The surface this nanobody covers on its target, a DUF1934 domain-containing protein from unclassified Bacillota, is a stretch of beta strands and their connecting loops, where aromatic and aliphatic side chains mix with polar ones.

Target: MEFVTDGRLYFRNGAAYVVYEESGVSGMPSGKTVLKVKDDTVRMRRAGGEVNAELYFERGKRFSSTYDTPYGSMGVEVLTNLVENGLDTETGSGKISINYDVSLEGLAEGKNQLTIDIL

Starting nanobody: QVQLQESGGGLVQAGGSLRLSCAASGRTSSIKSMGWFRQAPGKEREFVAAVYFDFNATYYADSVKGRFTISRDNAKNTVFLQMNSLKPEDTAVYYCAGSRAPYRLRSVEDADYWGKGTQVTVSS

This is the structural model for those sequences.
């Protein structure tokens, strides 16, 4: 699935912050997403909408959190296979790619590739 | 109003394959998960498989895991159930179900929307 939106990029304390909003049009819950990108790690926080979540991605690491929805909270675990930080700090452009496995409540499973293109 | 329409059922020999489709129409933006249930004669409707849209995560009943694959098209209005290595005990009416809840479609009570069902018959 591809989603295109306007966002903000800024740099602070050795990290890049990518901030964007999603509408409900893409089938994703509306809300605000903040990515903190430092080296080859990404922390993602989604808030301000129907769904609230925080995820952390670092190659070879598991991260457990909760995924809060209007229908209750569920456990989420991600296992990061790869993070590629292709952001060029001089141009403010590039690609950030995250490949990860996800488990919901220890039962439902998924494999995901997230790519953020910053133009 | 949401309508779910199944297709792809039929008669197949044991060891064969079928692919079921479920097209959603109407106010589909409220659907956050879709899945398949089945009901054999004289039995209660049971969960088969679901896909949860937010992470495209899937979950399968133990009896079909490894043989069935649920998938979703890019437009998110259609889900598929690829059924391989079919057995006579897979014979049932298969129902498409949809839910507004992003992770709860695992029991009959979780479904908000139902299709009319499609018959799958596996002969030996």
């Amino acid at each position: 699935m591809e989603f295109v939106t306007d966002g903000r990029l800024y740099f602070r304390n050795g990290a890049a912050y990518v901030v964007y909003e999603e509408s409900g049009v893409s089938g994703m819950p509306s809300g605000k997403t903040v990515l903190k990108v430092k080296d080859d790690t990404v922390r993602m926080r989604r808030a301000g909408g129907e769904v609230n979540a925080e995820l952390y991605f670092e190659r070879g690491k598991r991260f457990s959190s909760t995924y809060d929805t209007p229908y209750g909270s569920m456990g989420v675990e991600v296992l990061t296979n790869l993070v590629e930080n292709g952001l060029d700090t001089e141009t403010g452009s590039g690609k950030i790619s995250i490949n990860y496995d996800v488990s919901l409540e220890g039962l439902a499973e998924g494999k995901n590739q997230l790519t953020i293109d910053i133009l | 109003q949401v309508q779910l329409q199944e297709s792809g059922g039929g008669l197949v020999q044991a060891g064969g394959s079928l692919r079921l489709s479920c097209a959603a129409s109407g106010r589909t933006s409220s659907i956050k998960s879709m899945g398949w249930f089945r009901q054999a004669p004289g039995k209660e409707r049971e969960f088969v498989a679901a896909v949860y849209f937010d992470f495209n995560a899937t979950y399968y009943a133990d009896s079909v895991k490894g043989r069935f694959t649920i998938s979703r098209d890019n437009a998110k209005n259609t889900v598929f159930l690829q059924m391989n290595s079919l057995k006579p005990e897979d014979t049932a009416v298969y129902y498409c179900a949809g839910s507004r809840a992003p992770y709860r479609l695992r029991s009959v009570e979780d479904a908000d929307y139902w299709g009319k069902g499609t018959q799958v018959t596996v002969s030996s």

Numbering runs sequentially along each chain, without an antibody scheme. Every structure and every effect of a swap is inferred by computation, not measured. Each candidate is built from the reference, the best design so far, and its swaps are dropped unless it becomes the new reference.

Problem: Suppose p.Tyr52Lys/p.Tyr103Ser were present. Would the nanobody be a poorer predicted binder?

Solution: Yes, a far poorer one, with no dependable pose. In the reference, CDR2's Tyr52 rests on target Ala108, while CDR3's Tyr103 lies against target Met74 and hydrogen-bonds to the backbone of target Ser73. A charged chain and a small polar one probably cover these nonpolar spots badly.

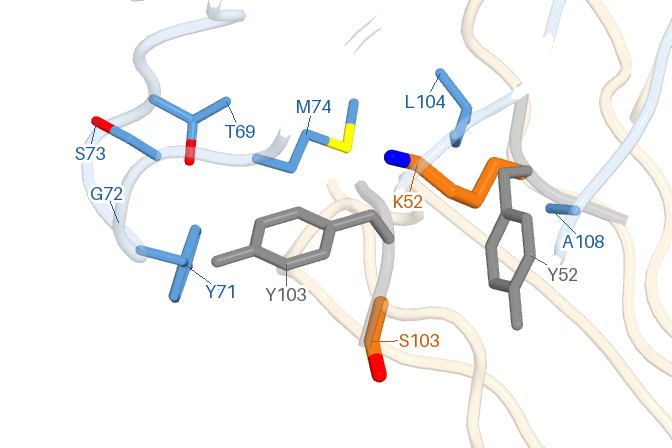
The swaps p.Tyr52Lys/p.Tyr103Ser on the reference pose near target Met74 and Ala108, with old side chains gray, new ones orange and target residues blue. Only one of the repeated predictions is pictured each time, with dashes for its possible hydrogen bonds; the text follows the consensus of the predictions, so the two can differ.

Problem: Is predicted binding increased, decreased or unchanged by p.Phe55Glu/p.Asn56Ser?

Solution: Greatly decreased, and the binder cannot be placed reliably. Its Asn56 only grazes the target, but Phe55 nestles among target Leu55, Tyr67, Val102 and Leu104. Burying a carboxylate there is plausibly costly, though the swaps are not tested separately.

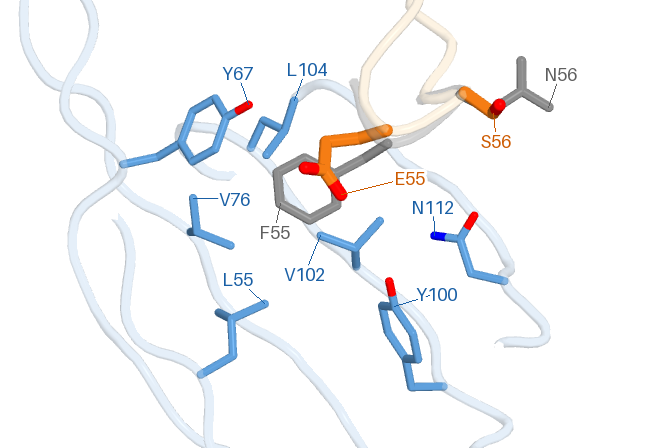
The swaps p.Phe55Glu/p.Asn56Ser on the reference pose, near target Tyr67, Val102 and Asn112.

Problem: What does p.Asn56Trp/p.Tyr103His do to predicted affinity?

Solution: It leaves it about the same. Binder Trp56 reaches target Met1, Ser26 and Gly27, while binder His103 touches target Tyr71 and Met74 but lacks the tyrosine's hydrogen bond. Gains and losses may cancel.

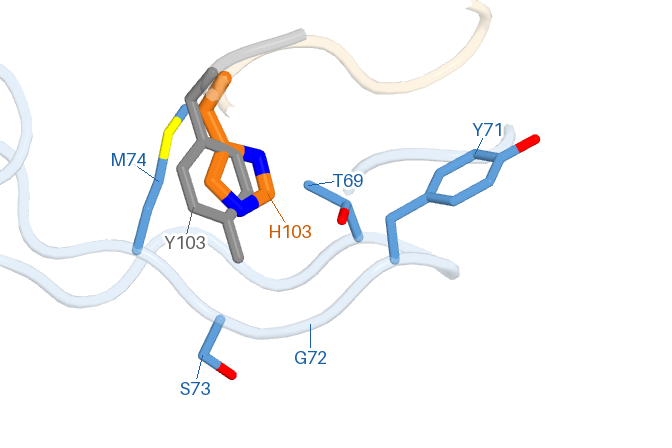
The swap p.Tyr103His beside target Tyr71, Ser73 and Met74.

Problem: Would p.Phe55Trp/p.Arg104Leu make a poorer predicted binder?

Solution: Yes, much poorer, with no trustworthy pose. Tryptophan may be too bulky for the hydrophobic patch that binder Phe55 occupies, although binder Arg104, which leans on target Tyr71, changes too.

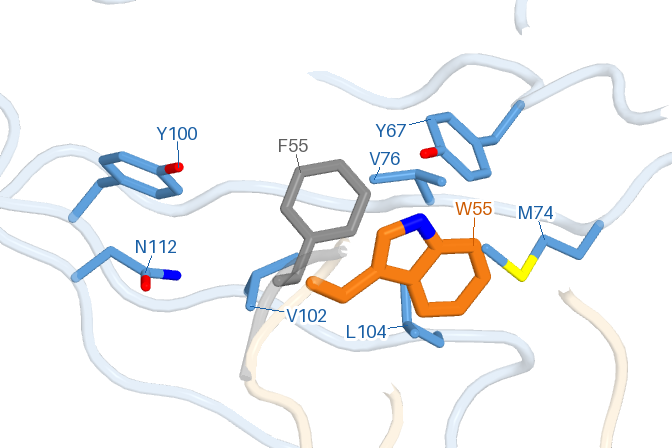
The swap p.Phe55Trp on the reference pose, among target Tyr67, Val102 and Leu104.

Problem: How should we classify the modelled effect of p.Tyr59Gln/p.Arg104Ile on binding?

Solution: As a large decrease, leaving the placement uncertain. The reference's Tyr59 covers target Leu107 and Ala108, which glutamine probably does less well. Replacing binder Arg104 next to target Tyr71 may also contribute.

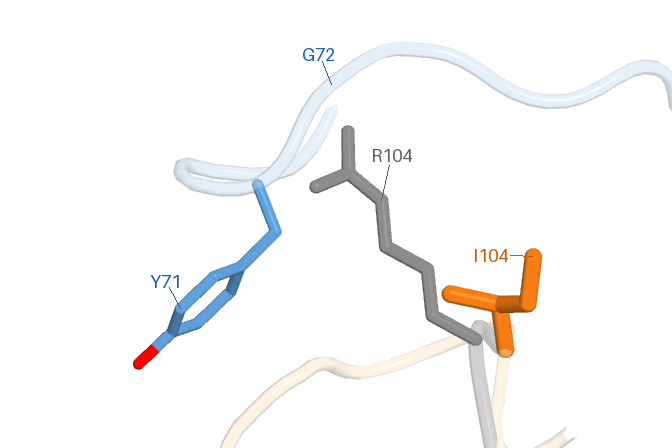
The swap p.Arg104Ile on the reference pose, by target Tyr71 and Gly72.

Problem: What happens to predicted affinity with p.Lys32Gln/p.Thr58Leu/p.Arg100Phe/p.Ala101Val?

Solution: It falls. Binder Leu58 keeps the backbone pairing with target Glu109 but loses threonine's additional hydrogen bond, and binder Pro102 slips off target Thr69. Either loss could matter. Binder positions 100 and 101 still touch target Tyr71, and position 32 still has no stable partner.

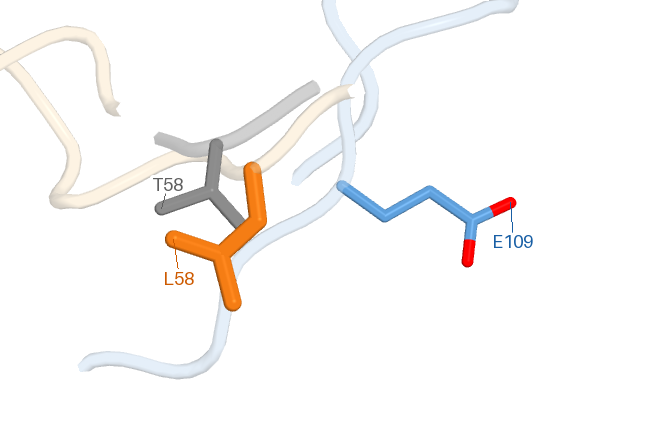
The swap p.Thr58Leu beside target Glu109.

Problem: Suppose the nanobody carried p.Tyr52Trp/p.Tyr59Lys. Would we expect poorer binding?

Solution: Yes, the prediction is poorer. Binder Trp52 adds target Met74 and Leu104 to its contacts, but binder Lys59 loses target Leu107 and holds only Ala108. Losing the ring at 59 may outweigh the added packing.

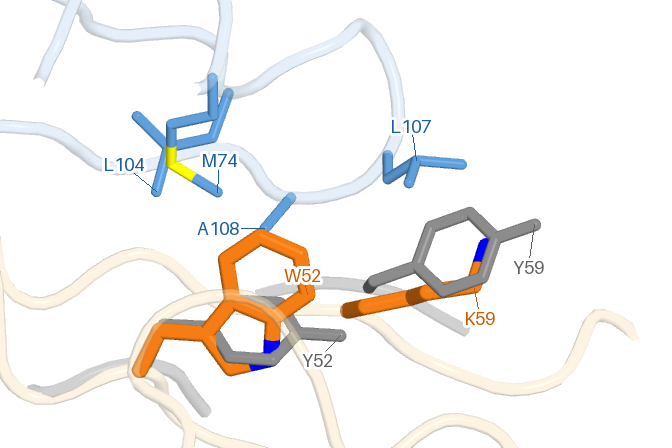
The swaps p.Tyr52Trp/p.Tyr59Lys with target Met74, Leu104, Leu107 and Ala108.

Problem: Does p.Thr28Pro/p.Tyr52Ile increase predicted binding, decrease it or leave it unchanged?

Solution: It increases it, and this candidate becomes the reference. Binder position 52 trades target Ala108 for target Leu104, a natural partner for a branched aliphatic chain. Position 28 in CDR1 makes no lasting contact before or after, so any help from proline is presumably indirect.

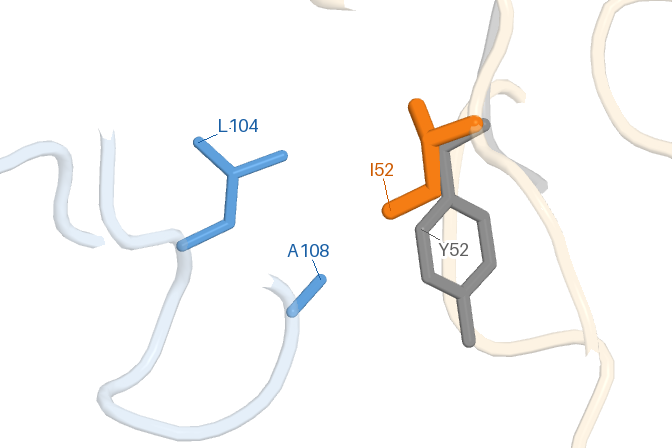
The swap p.Tyr52Ile near target Leu104 and Ala108.

Problem: What does p.Tyr103Leu/p.Arg104Leu do to computed affinity?

Solution: It raises it, and both swaps join the reference. Binder Tyr103, by now hydrogen-bonded to the backbone of target Tyr71, gives way to a leucine lying along target Tyr71 through Met74. Binder Arg104 has no steady partner in the outgoing reference, whereas its replacement meets target Glu105. Binder Phe55 also gains target Met74, and binder Pro102 gains target Tyr67, suggesting a snugger fit. Since p.Arg104Leu is tolerated here, suspicion for its earlier failure shifts to the accompanying Trp55.

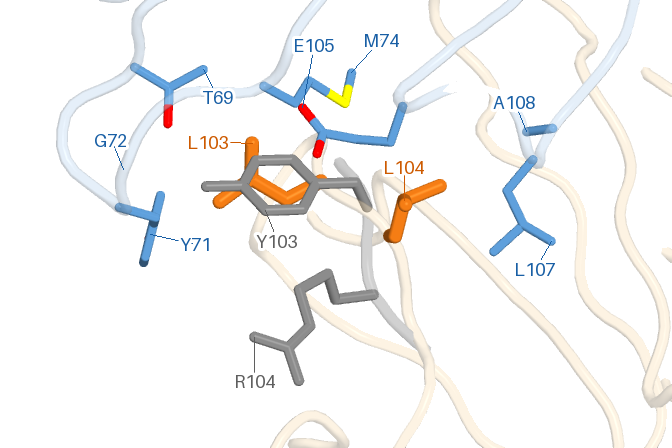
The swaps p.Tyr103Leu/p.Arg104Leu with target Tyr71, Met74 and Glu105.

Problem: With p.Phe55Ile/p.Pro102Val, would the modelled binder be poorer?

Solution: Yes, by a wide margin, and no convincing pose emerges. Binder Phe55 spans the hydrophobic patch, while Pro102 sits against target Tyr67, Thr69 and Tyr71. Both replacements are nonpolar, so shape or loop rigidity probably matters too.

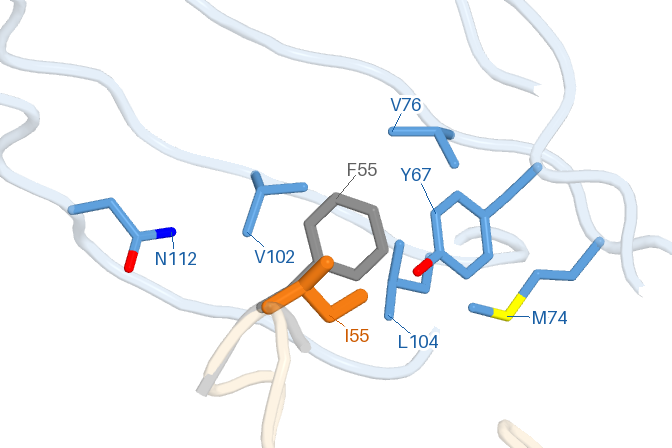
The swap p.Phe55Ile on the reference pose, among target Tyr67, Met74 and Val102.

Problem: Is the predicted effect of p.Pro102Ile/p.Leu104His on binding an increase, a decrease or neither?

Solution: A large decrease. Binder position 102 exchanges target Tyr71 for Met74, and binder position 104 moves from target Glu105 to Leu107. Contacts persist, so they hardly explain the size of the drop; proline may be holding CDR3 in shape.

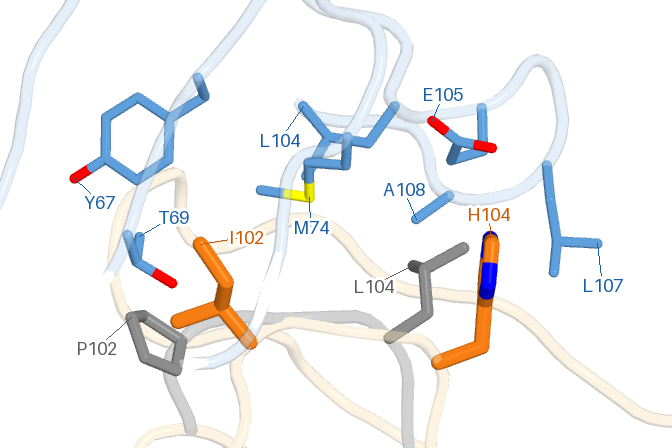
The swaps p.Pro102Ile/p.Leu104His near target Tyr67, Met74, Glu105 and Leu107.

Problem: How does expected affinity respond to p.Ala101Trp/p.Arg106Ala?

Solution: It drops steeply, and the nanobody docks differently. Binder position 101 leaves target Tyr71 for Tyr10 and Arg12, while binder position 106 leaves target Leu107 for Arg43. Tryptophan may not fit the original site.

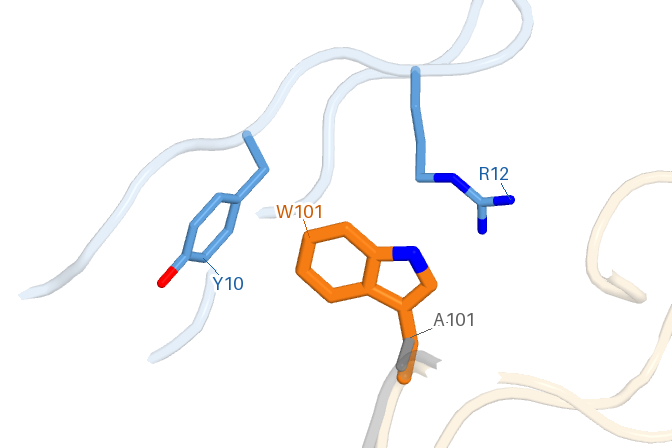
The swap p.Ala101Trp by target Tyr10 and Arg12, with the reference overlaid on the candidate's pose.

Problem: Suppose p.Thr58Pro/p.Arg100His were present. Would predicted binding suffer?

Solution: Yes, severely, with no reliable docking. Binder Arg100 merely brushes target Tyr71, but binder Thr58 pairs its backbone with target Glu109. Proline has no amide hydrogen and restricts the backbone, so it likely disrupts that pairing.

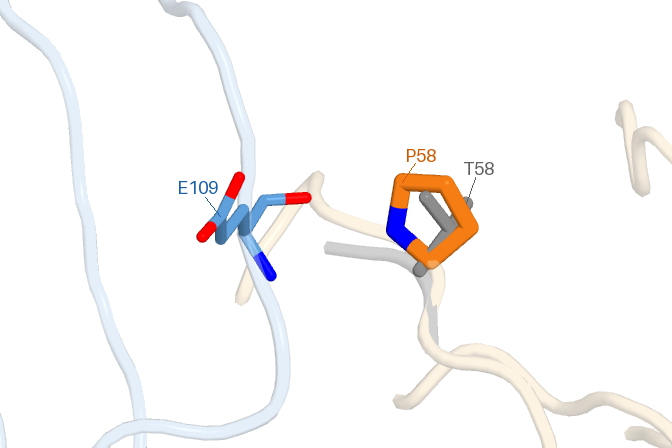
The swap p.Thr58Pro on the reference pose, beside target Glu109.

Problem: Is modelled binding increased, decreased or unchanged with p.Leu103Phe/p.Leu104Met?

Solution: Sharply decreased. Binder Phe103 retains only target Met74 from leucine's broad footprint, binder Met104 lets go of target Glu105, and binder Pro102 loses target Tyr67. The leucines' branched shape seems to count for more than hydrophobicity alone.

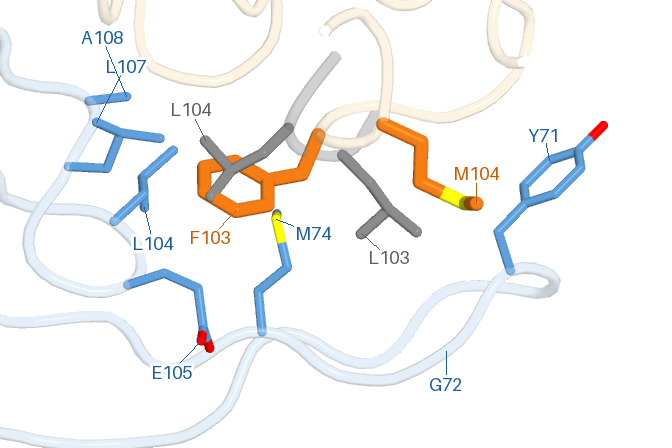
The swaps p.Leu103Phe/p.Leu104Met with target Tyr71, Met74 and Glu105.

Problem: What does p.Phe55Arg/p.Thr58Arg do to predicted affinity?

Solution: It reduces it greatly, leaving the pose unresolved. Binder Thr58 interacts through its backbone, which arginine could preserve, so the likelier trouble is a charge replacing binder Phe55 in the hydrophobic patch.

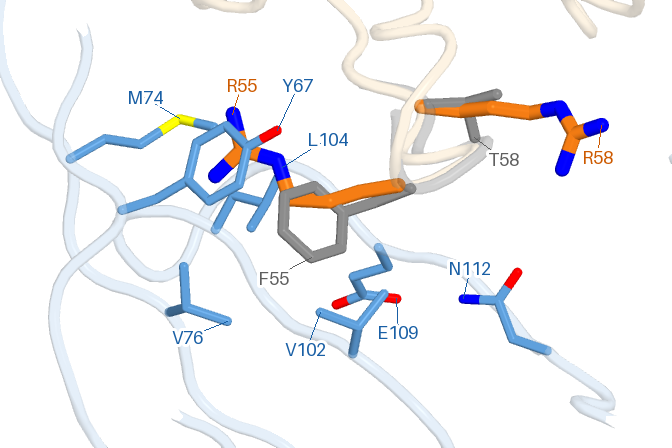
The swaps p.Phe55Arg/p.Thr58Arg on the reference pose, near target Tyr67, Val102 and Glu109.

Problem: Would a nanobody with p.Tyr59Asp/p.Ala101Val be a poorer predicted binder?

Solution: Yes, far poorer, and it finds no credible placement. Aspartate seems ill suited to replace tyrosine over target Leu107 and Ala108. Valine might also crowd target Tyr71, where alanine fits, and the two effects cannot be separated.

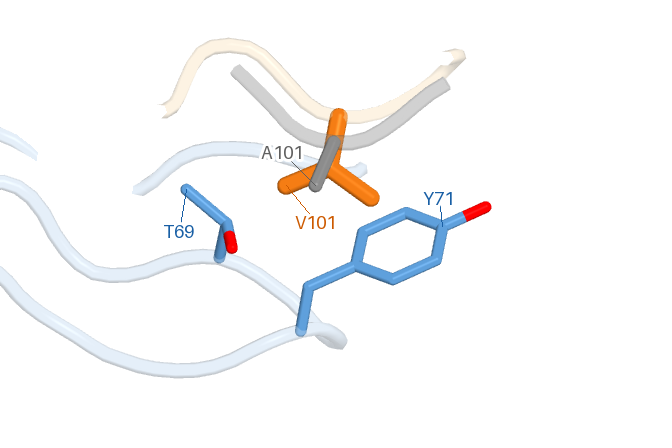
The swap p.Ala101Val on the reference pose, by target Thr69 and Tyr71.

Problem: How should we classify the predicted effect of p.Lys32Tyr/p.Thr58Lys/p.Ala101Lys/p.Val108Ser on binding?

Solution: As an increase, and all four swaps enter the reference. Unlike the lysine it replaces, binder Tyr32 engages the target, lying on its Gly27 and Pro29 and hydrogen-bonding to its Glu50. Binder Lys58 keeps the backbone pairing, Lys101 stays on target Tyr71, and binder Ser108, like the valine, has no steady contact. Binder Phe53 gains target Gly27, and binder Asp54 gains target Pro29 and a salt bridge to target Arg46. Meanwhile binder Phe55 and Pro102 release target Met74 and Tyr67, respectively. The wider footprint plausibly explains the gain, but no single swap can claim it.

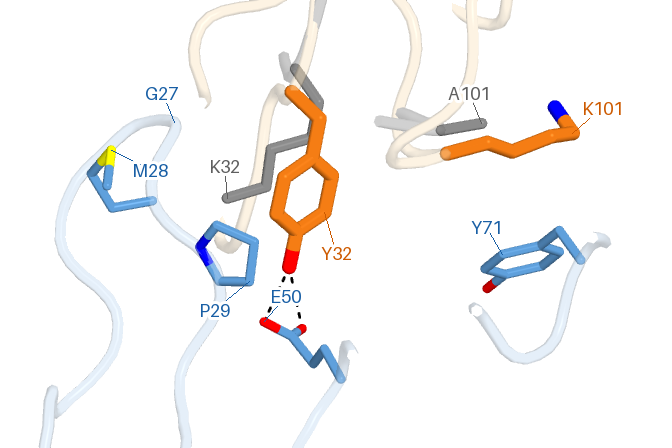
The swaps p.Lys32Tyr/p.Ala101Lys with target Gly27, Pro29, Glu50 and Tyr71.

That candidate is the best overall, with a confidently modelled interface and far better predicted binding than the start. It carries p.Thr28Pro/p.Lys32Tyr/p.Tyr52Ile/p.Thr58Lys/p.Ala101Lys/p.Tyr103Leu/p.Arg104Leu/p.Val108Ser.

Final nanobody: QVQLQESGGGLVQAGGSLRLSCAASGRPSSIYSMGWFRQAPGKEREFVAAVIFDFNAKYYADSVKGRFTISRDNAKNTVFLQMNSLKPEDTAVYYCAGSRKPLLLRSSEDADYWGKGTQVTVSS

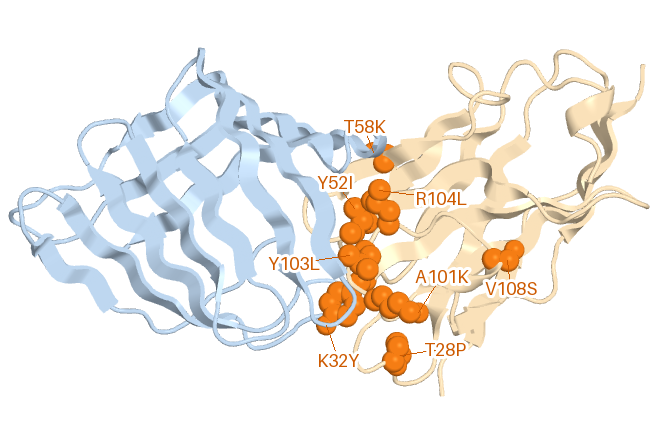
The whole final complex, with the target pale blue, the binder pale orange and side chains that differ from the start as orange spheres.

For this target, the predictions favor closely fitted nonpolar contacts with polar ones at the rim, though swaps made in groups leave each position's role an inference. In CDR2, that means Phe55 on the patch around target Tyr67 and Val102, a branched Ile52 on target Leu104, and an aromatic Tyr59 over target Leu107 and Ala108. An acidic Asp54 complements target Arg46, and binder position 58 needs a backbone able to pair with target Glu109. In CDR3, they favor Pro102 followed by two leucines, covering target Tyr71, Met74 and Glu105. In CDR1, Tyr32 extends the interface to the target's loops.

On the binder, the predictions argue against charge or a different shape at 55, proline at 58, losing the ring at 59, tryptophan or valine at 101, and replacing Pro102. A larger hydrophobic side chain is no substitute for one that fits.